Substitutions in a minibinder against a bacterial molybdenum cofactor carrier

This site on a bacterial molybdenum cofactor carrier poses a problem of mixed chemistry. It is rich in arginine, whose positively charged tip sits on a hydrocarbon stem, yet it also presents leucine, tryptophan, histidine and exposed backbone. A binder has to accommodate charge, nonpolar surface and hydrogen-bonding groups side by side.

Target sequence: MLTLVSGGQTGVDRAALDVAMERGMAVGGWCPAGRWAEDGAIAPGYPLRETPSPDPAQRTEWNVRDSHGTLLLVAGAASAGTELTGEAARRLGRPLHSRRLEAVPDVDHFRRWLHAHKITVLNVAGPRESESPGIYDAARAYLRAVLP

Starting 70-residue minibinder: SEEELEDLLVDFMEKTGMEYAEVLKAFKEGKITDEKIAEVLGLSPEQVKEFREYVEERGRNREKWQKARQ

Co-folded model of the target and the binder:
Amino acid sequence: MLTLVSGGQTGVDRAALDVAMERGMAVGGWCPAGRWAEDGAIAPGYPLRETPSPDPAQRTEWNVRDSHGTLLLVAGAASAGTELTGEAARRLGRPLHSRRLEAVPDVDHFRRWLHAHKITVLNVAGPRESESPGIYDAARAYLRAVLP
Amino acid sequence: SEEELEDLLVDFMEKTGMEYAEVLKAFKEGKITDEKIAEVLGLSPEQVKEFREYVEERGRNREKWQKARQ
Repeated sequence: MLTLVSGGQTGVDRAALDVAMERGMAVGGWCPAGRWAEDGAIAPGYPLRETPSPDPAQRTEWNVRDSHGTLLLVAGAASAGTELTGEAARRLGRPLHSRRLEAVPDVDHFRRWLHAHKITVLNVAGPRESESPGIYDAARAYLRAVLP
Repeated sequence: SEEELEDLLVDFMEKTGMEYAEVLKAFKEGKITDEKIAEVLGLSPEQVKEFREYVEERGRNREKWQKARQ
């Protein structure tokens, strides 16, 4: 059974948690101290743990660290958050599956990637809603297509 | 691109039957020749060089992180 973790921010993070909970998957992840997100405090129904720091960078690195691999969903130009996630995965030597949300989902490649790396704890990251308006809906559609 | 290189790594793992950690170790130890990479993945010499660099960098970074936790 695949466990999905994410940072709880608007956009891709929230979409990942919502799709996973909709599917009855195990859900978790780190969020910043104070449960901060741009749309306010993250609702208690999201089973996230707070990092010691309110800095989103710590939460991002810990989600990469504490997962078996990262699915990074990108849109348009690179955002600071997606660059941070990619850098963390490279620095930690963790598997990274990066895909553009504008492209047709490649379900086979994603599932082969999960299998090859024996991923049972998947981190999902990408832009927040304010960085790419409409990204939440796009990410939900993408994730509904690729998640087992 | 990094996406393409990761896809090639998955292909290599599947075609050789090696696990991720096993691949990283084999590359670090010099056990995987450029000829082997090209044969398994059907790559040009330039593509083989890019792929080797990708795998070796991932291995170095993962090893560094694991040592820091010990």

All complexes described here are modelled, and every binding outcome is predicted from them rather than measured.

At the start, binder helix 1 pairs acidic side chains with target Arg90, Arg99 and Arg112 and rests against target Trp113, Ala116 and His117. Binder helix 4 lies along target residues 90 to 94. Substitutions always refer to the binder, and each variant is compared with the current lead, initially the starting design.

(1) The E2Y+E6H variant is built from the starting design and is predicted to be the weaker binder. In helix 1, it gives up the salt bridge from binder Glu2 to target Arg90 and the Glu6 carboxylate that hydrogen-bonds to target Trp113 and His117. Either loss could matter, and the variant cannot be placed reliably on the target.

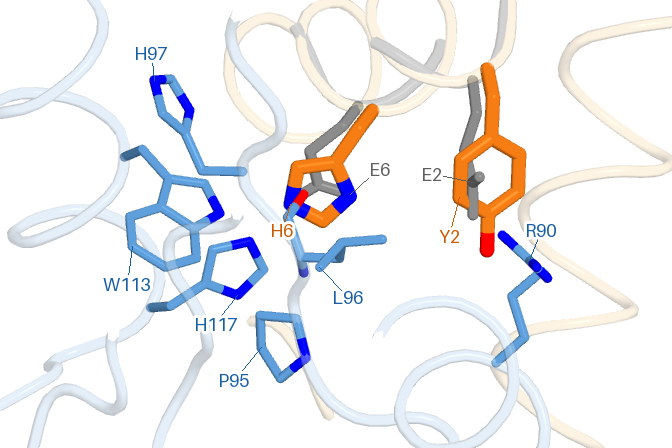
E2Y+E6H laid onto the earlier pose near target Arg90, Trp113 and His117, with old side chains gray, new ones orange and target residues blue. Each close-up shows one of several predicted models, with close polar atoms joined by dashes; the text goes by what most predictions agree on, which may be fewer bonds.

(2) Under N61W+R62N, predicted affinity goes down. In helix 4, binder Asn61 hydrogen-bonds to the backbone of target Arg90, while binder Arg62 only grazes target Leu92 and Gly93. Tryptophan may be too bulky so near the backbone, although the new pose is uncertain.

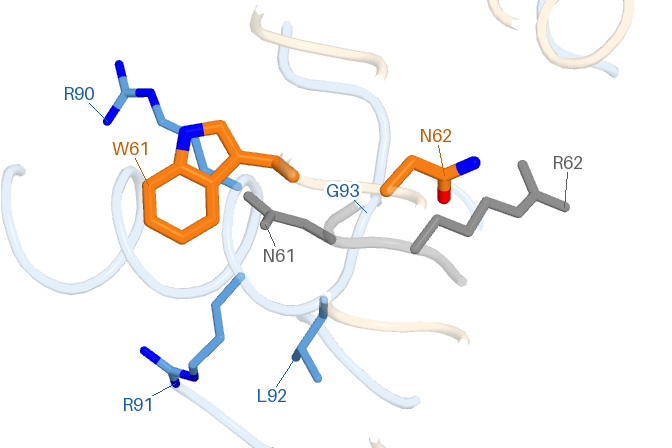
N61W+R62N beside target Arg90, Arg91, Leu92 and Gly93.

(3) The computed result for E6G+R69F is weaker binding. Replacing binder Arg69 in helix 4 removes a like charge near target Arg65, but glycine forfeits the side-chain hydrogen bonds of binder Glu6. No dependable pose emerges; the loss plausibly outweighs any relief of repulsion.

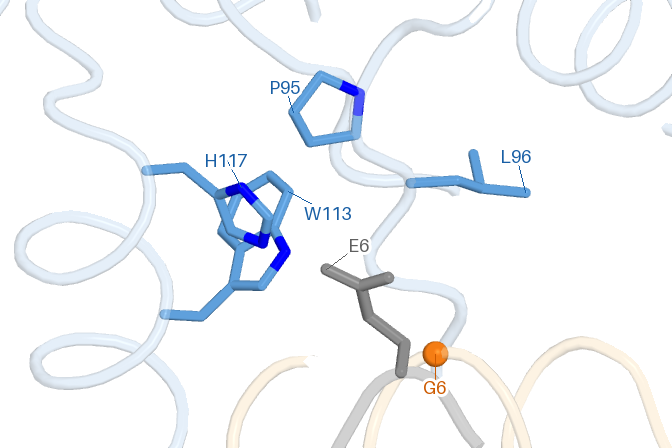
E6G beside target Trp113 and His117.

(4) For N61G+R62Y, predicted affinity relative to the current lead rises. Binder Gly61 loses the hydrogen bond to target Arg90, and both new residues only brush the target. Elsewhere, binder Glu6 gains packing against target Leu96 and binder Glu57 against target Arg90, while binder Glu2, Val10 and Glu19 lose some packing. Glycine may let the helix settle differently, but neither substitution is tested alone. Both are carried forward.

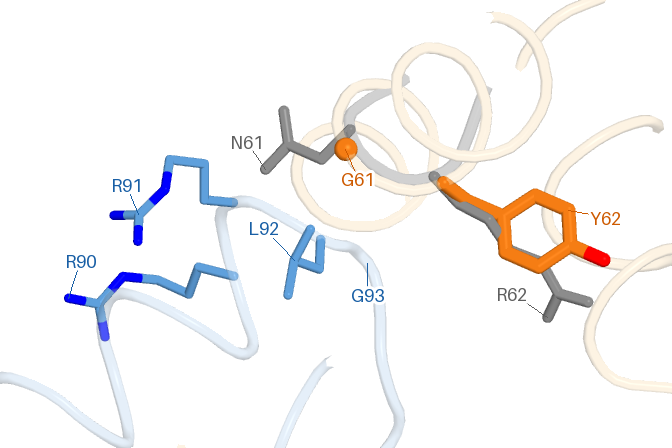
N61G+R62Y beside target Arg90, Arg91, Leu92 and Gly93.

(5) Built from this new lead, V10W+R58E is predicted to be much the weaker binder. Binder Val10 in helix 1 sits against target Trp113, and binder Arg58 in helix 4 contacts target Ala89 and Arg90 and hydrogen-bonds to the Arg94 backbone. Tryptophan may crowd the first site, and glutamate cannot donate that bond, but the model gives no trustworthy arrangement.

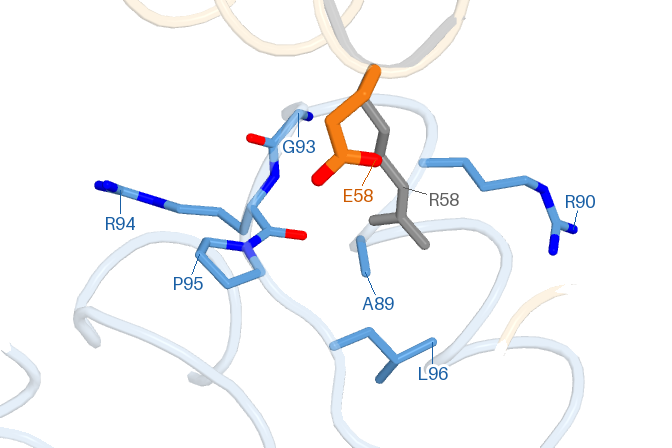
R58E laid onto the earlier pose near target Ala89, Arg90 and Arg94.

(6) Under E57K+R58G, modelled affinity goes down sharply. Binder Glu57 and Arg58 both lie against target Arg90. Lysine would bring like charge there, while glycine removes packing and can loosen a helix. These remain inferences, since the new contacts are unresolved.

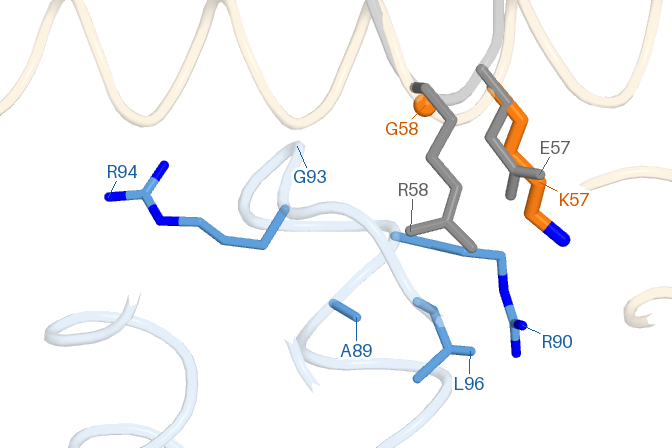
E57K+R58G beside target Ala89, Arg90 and Arg94.

(7) Much weaker binding is computed for E2D+D11Y. In helix 1, binder Glu2 and Asp11 form salt bridges with target Arg90 and Arg112, respectively. Aspartate shortens the reach of one charge and tyrosine removes the other, which may undermine both pairs. No reliable complex is obtained.

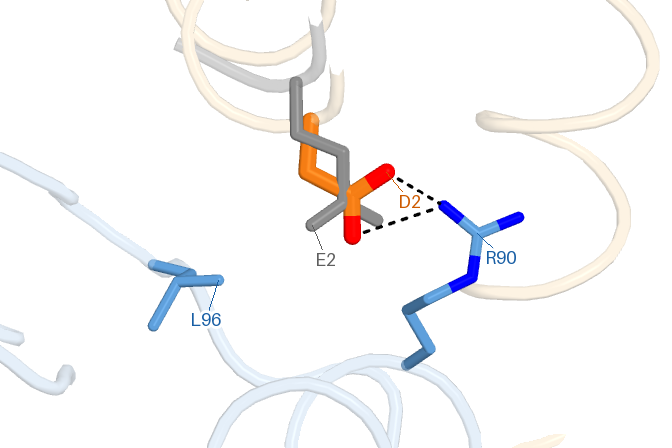
E2D beside target Arg90 and Leu96.

(8) For E3M+E6R, expected affinity falls far below that of the current lead. Binder Glu3 in helix 1 can no longer form its salt bridge with target Arg99, and the acid facing target Trp113 and His117 becomes a base. The pose is uncertain, but this shift in charge probably suits the basic surface poorly.

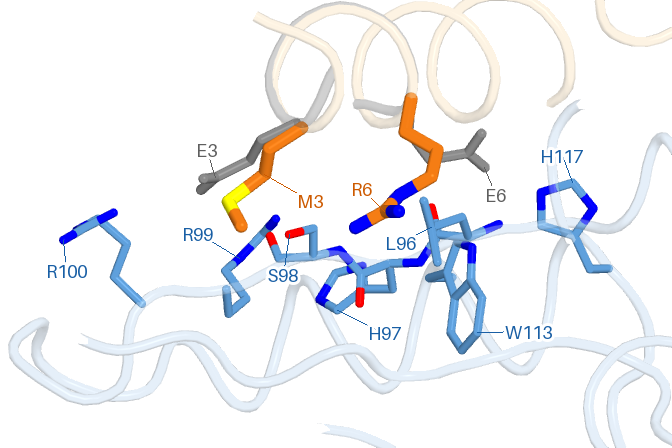
E3M+E6R laid onto the earlier pose near target Arg99, Trp113 and His117.

(9) The E3K+E6M variant, made from the same lead, is by far the weaker binder in the prediction. The same carboxylates disappear, with the positive charge now at the position facing target Arg99. Again no pose is secure, and methionine could not reproduce the hydrogen bonds of binder Glu6.

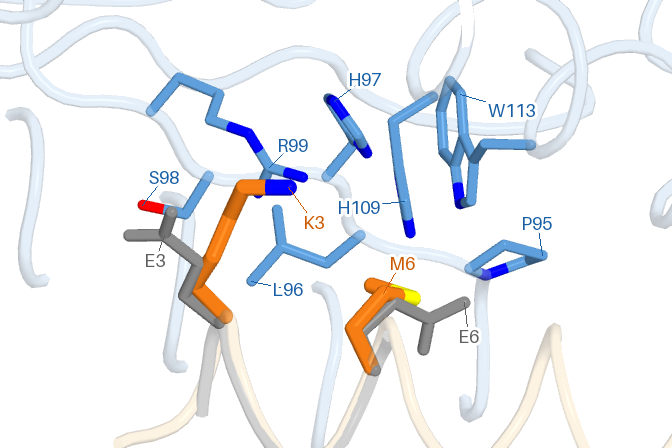
E3K+E6M laid onto the earlier pose near target Ser98, Arg99 and Trp113.

(10) Under G61Y+Y62R, predicted affinity drops steeply. Binder Gly61 and Tyr62 make only glancing contact around target Leu92 and Gly93, and their replacements cannot be located with confidence. Because the starting design accommodates Arg62, bulk at binder position 61 is the likelier cause.

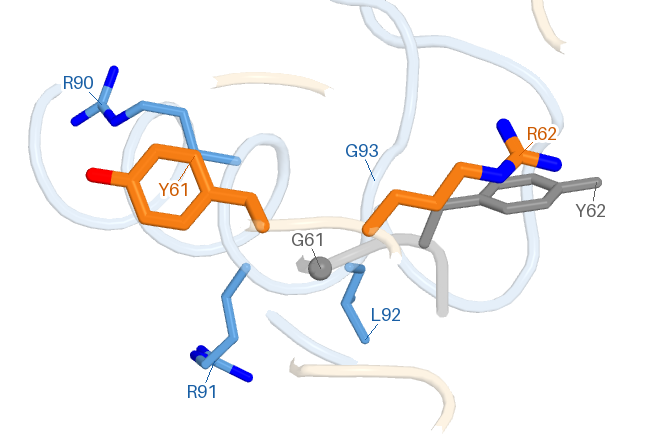
G61Y+Y62R beside target Arg90, Arg91, Leu92 and Gly93.

(11) Computation gives much weaker binding for M13T+G61I. Binder Met13 in helix 1 rests on target Ala116 and His117. Threonine may be too short to reach them, and branched isoleucine may crowd the target near Arg90, though the binding geometry is undetermined.

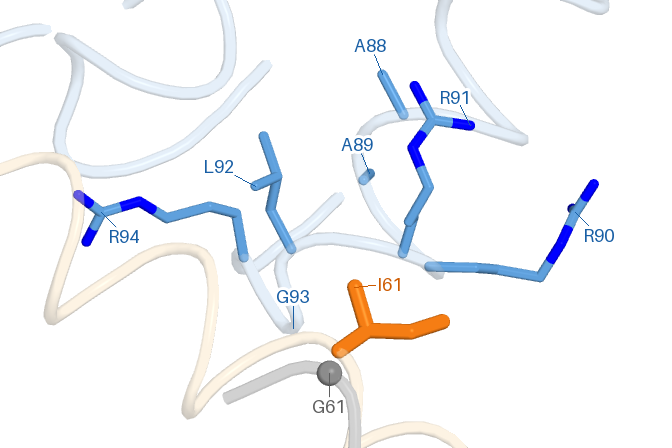
G61I laid onto the earlier pose near target Arg90, Arg91, Leu92 and Gly93.

(12) For E57V+R58M, predicted affinity relative to the current lead rises greatly. Binder Val57 keeps the contact with target Arg90, and binder Met58 lies against target Arg90 and Gly93, giving up the hydrogen bond to the Arg94 backbone. Nonpolar side chains plausibly suit the arginine stem, and removing binder Arg58 may ease repulsion. In helix 1, binder Glu3 trades its salt bridge with target Arg99 for a hydrogen bond to the Arg100 backbone, while binder Glu6 now contacts target His97 and hydrogen-bonds to Ser98. The two substitutions share the credit and are carried forward.

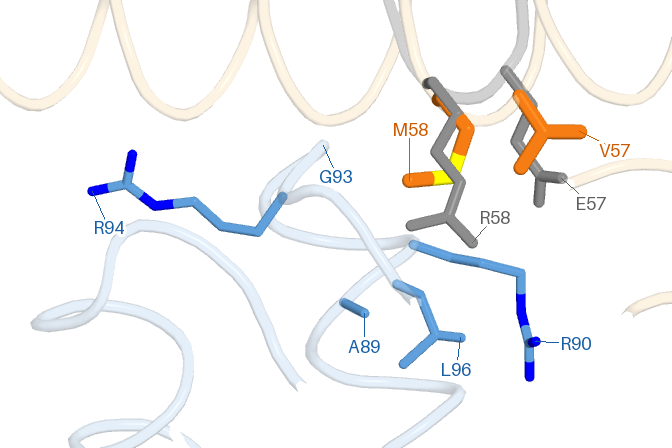
E57V+R58M beside target Arg90, Gly93 and Arg94.

(13) Built from the updated lead, E3R+E19Q is predicted to be the weaker binder. Binder Arg3 still touches target Arg99, but brings like charge close to it and loses the backbone hydrogen bond to target Arg100. In a binder loop, Gln19 scarcely reaches target Lys118, where Glu19 forms a salt bridge. Both changes appear to erode charge complementarity.

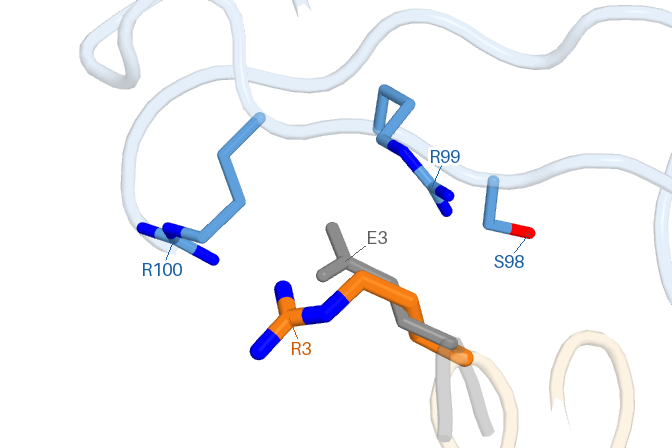
E3R beside target Ser98, Arg99 and Arg100.

(14) Under D7S+E14V, computed affinity goes down markedly. Helix 1 loses the salt bridges from binder Asp7 to target Arg99 and from binder Glu14 to target Arg112. The serine hydrogen-bonds to target His109, apparently too little compensation, and the valine finds no lasting contact.

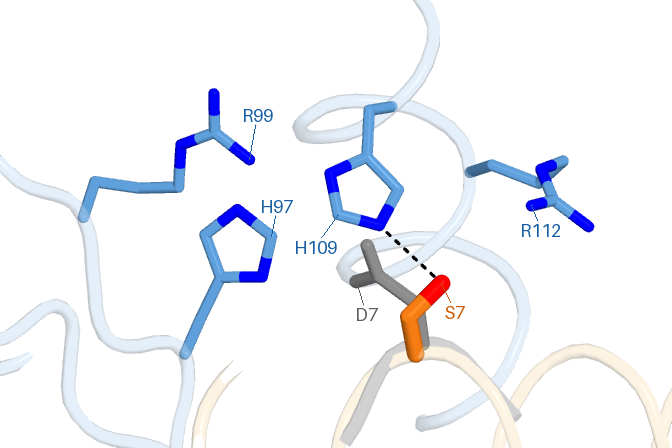
D7S beside target Arg99, His109 and Arg112.

(15) The computed result for M58N+G61I is much weaker binding. A shorter, polar residue replaces the methionine lying against target Arg90 and Gly93, and isoleucine again adds bulk at binder position 61. Lost packing and crowding are both plausible, with no settled pose to distinguish them.

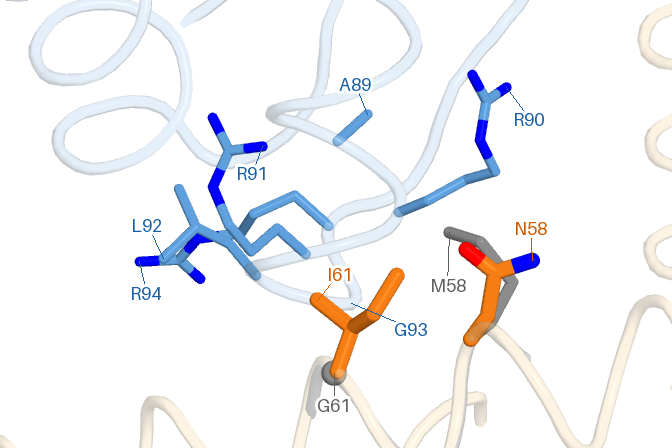
M58N+G61I laid onto the earlier pose near target Arg90, Leu92 and Gly93.

(16) For E3H+E6R, predicted affinity falls sharply against the current lead. Binder Glu3 and Glu6 hydrogen-bond to the target strand at Arg100 and Ser98, respectively. The variant's placement is unclear, but replacing both acids probably disrupts this network and adds repulsion.

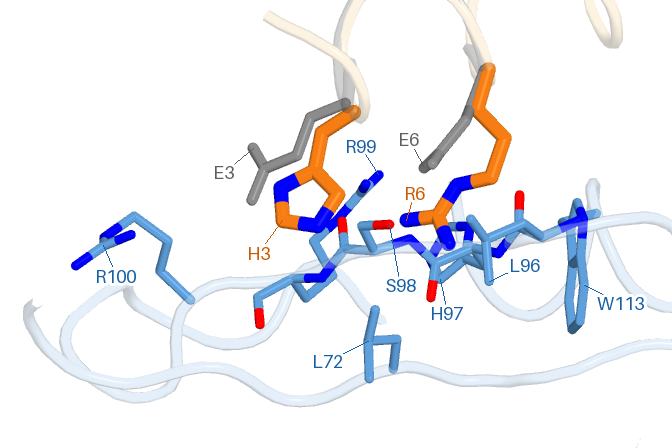
E3H+E6R laid onto the earlier pose near target Ser98, Arg99 and Arg100.

(17) The V10W+M58E variant, built from the current lead, is expected to be much the weaker binder. Binder Val10 fits against target Arg112 and Trp113, where tryptophan may be too large, and glutamate puts charge into the contact that binder Met58 makes with target Arg90 and Gly93. No convincing pose is available to check either explanation.

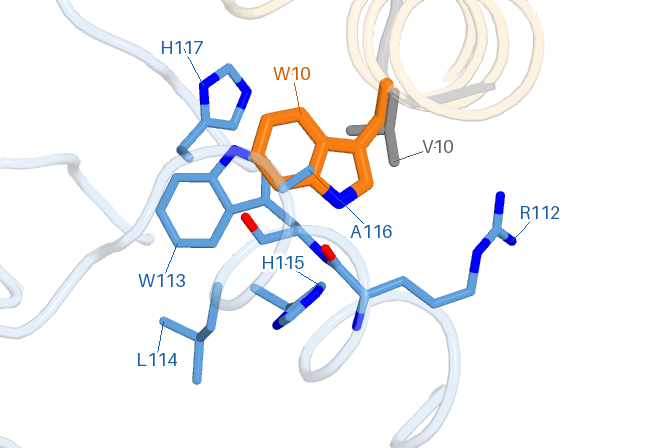
V10W laid onto the earlier pose near target Arg112, Trp113 and Ala116.

The best design overall is variant 12, which carries E57V+R58M+N61G+R62Y. Its interface is modelled with confidence, and it is predicted to bind far more strongly than the starting design.

Final sequence: SEEELEDLLVDFMEKTGMEYAEVLKAFKEGKITDEKIAEVLGLSPEQVKEFREYVEVMGRGYEKWQKARQ

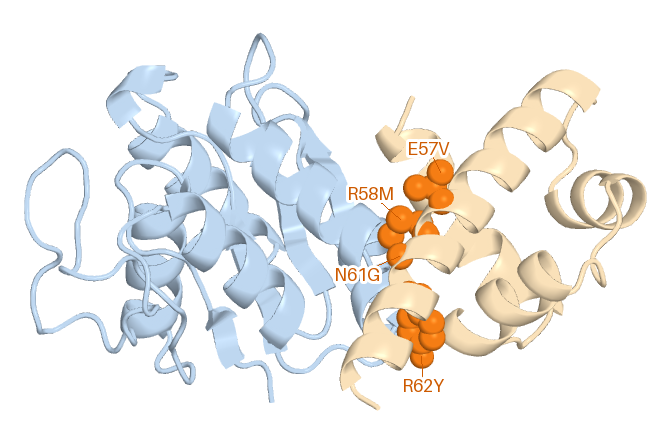
The final complex, with the target pale blue, the binder pale orange and side chains that differ from the start as orange spheres.

The predictions favor an acidic face on binder helix 1. Binder Glu2 pairs with target Arg90, binder Asp7 with target Arg99, and binder Asp11 and Glu14 with target Arg112, while the binder's loop residue Glu19 meets target Lys118. Binder Glu3 and Glu6 hydrogen-bond to the target strand, and every variant replacing Glu6 is predicted to bind more weakly. Alongside these acids, the favored design keeps moderately sized nonpolar residues at binder positions 10 and 13, binder Tyr20 against target Gly93, Pro95 and His117, and binder Trp65 against target Arg65 and Leu92, although these two aromatic residues are never varied.

On binder helix 4, the predictions favor nonpolar Val57 and Met58 against target Arg90, with glycine at position 61 accompanied by Tyr62. Because substitutions come in pairs, preferences at single positions remain inferences. Taken together, the predictions argue against neutralizing or reversing the binder's interface acids, placing bulky residues at positions 10 or 61, and putting glycine, asparagine or glutamate at position 58.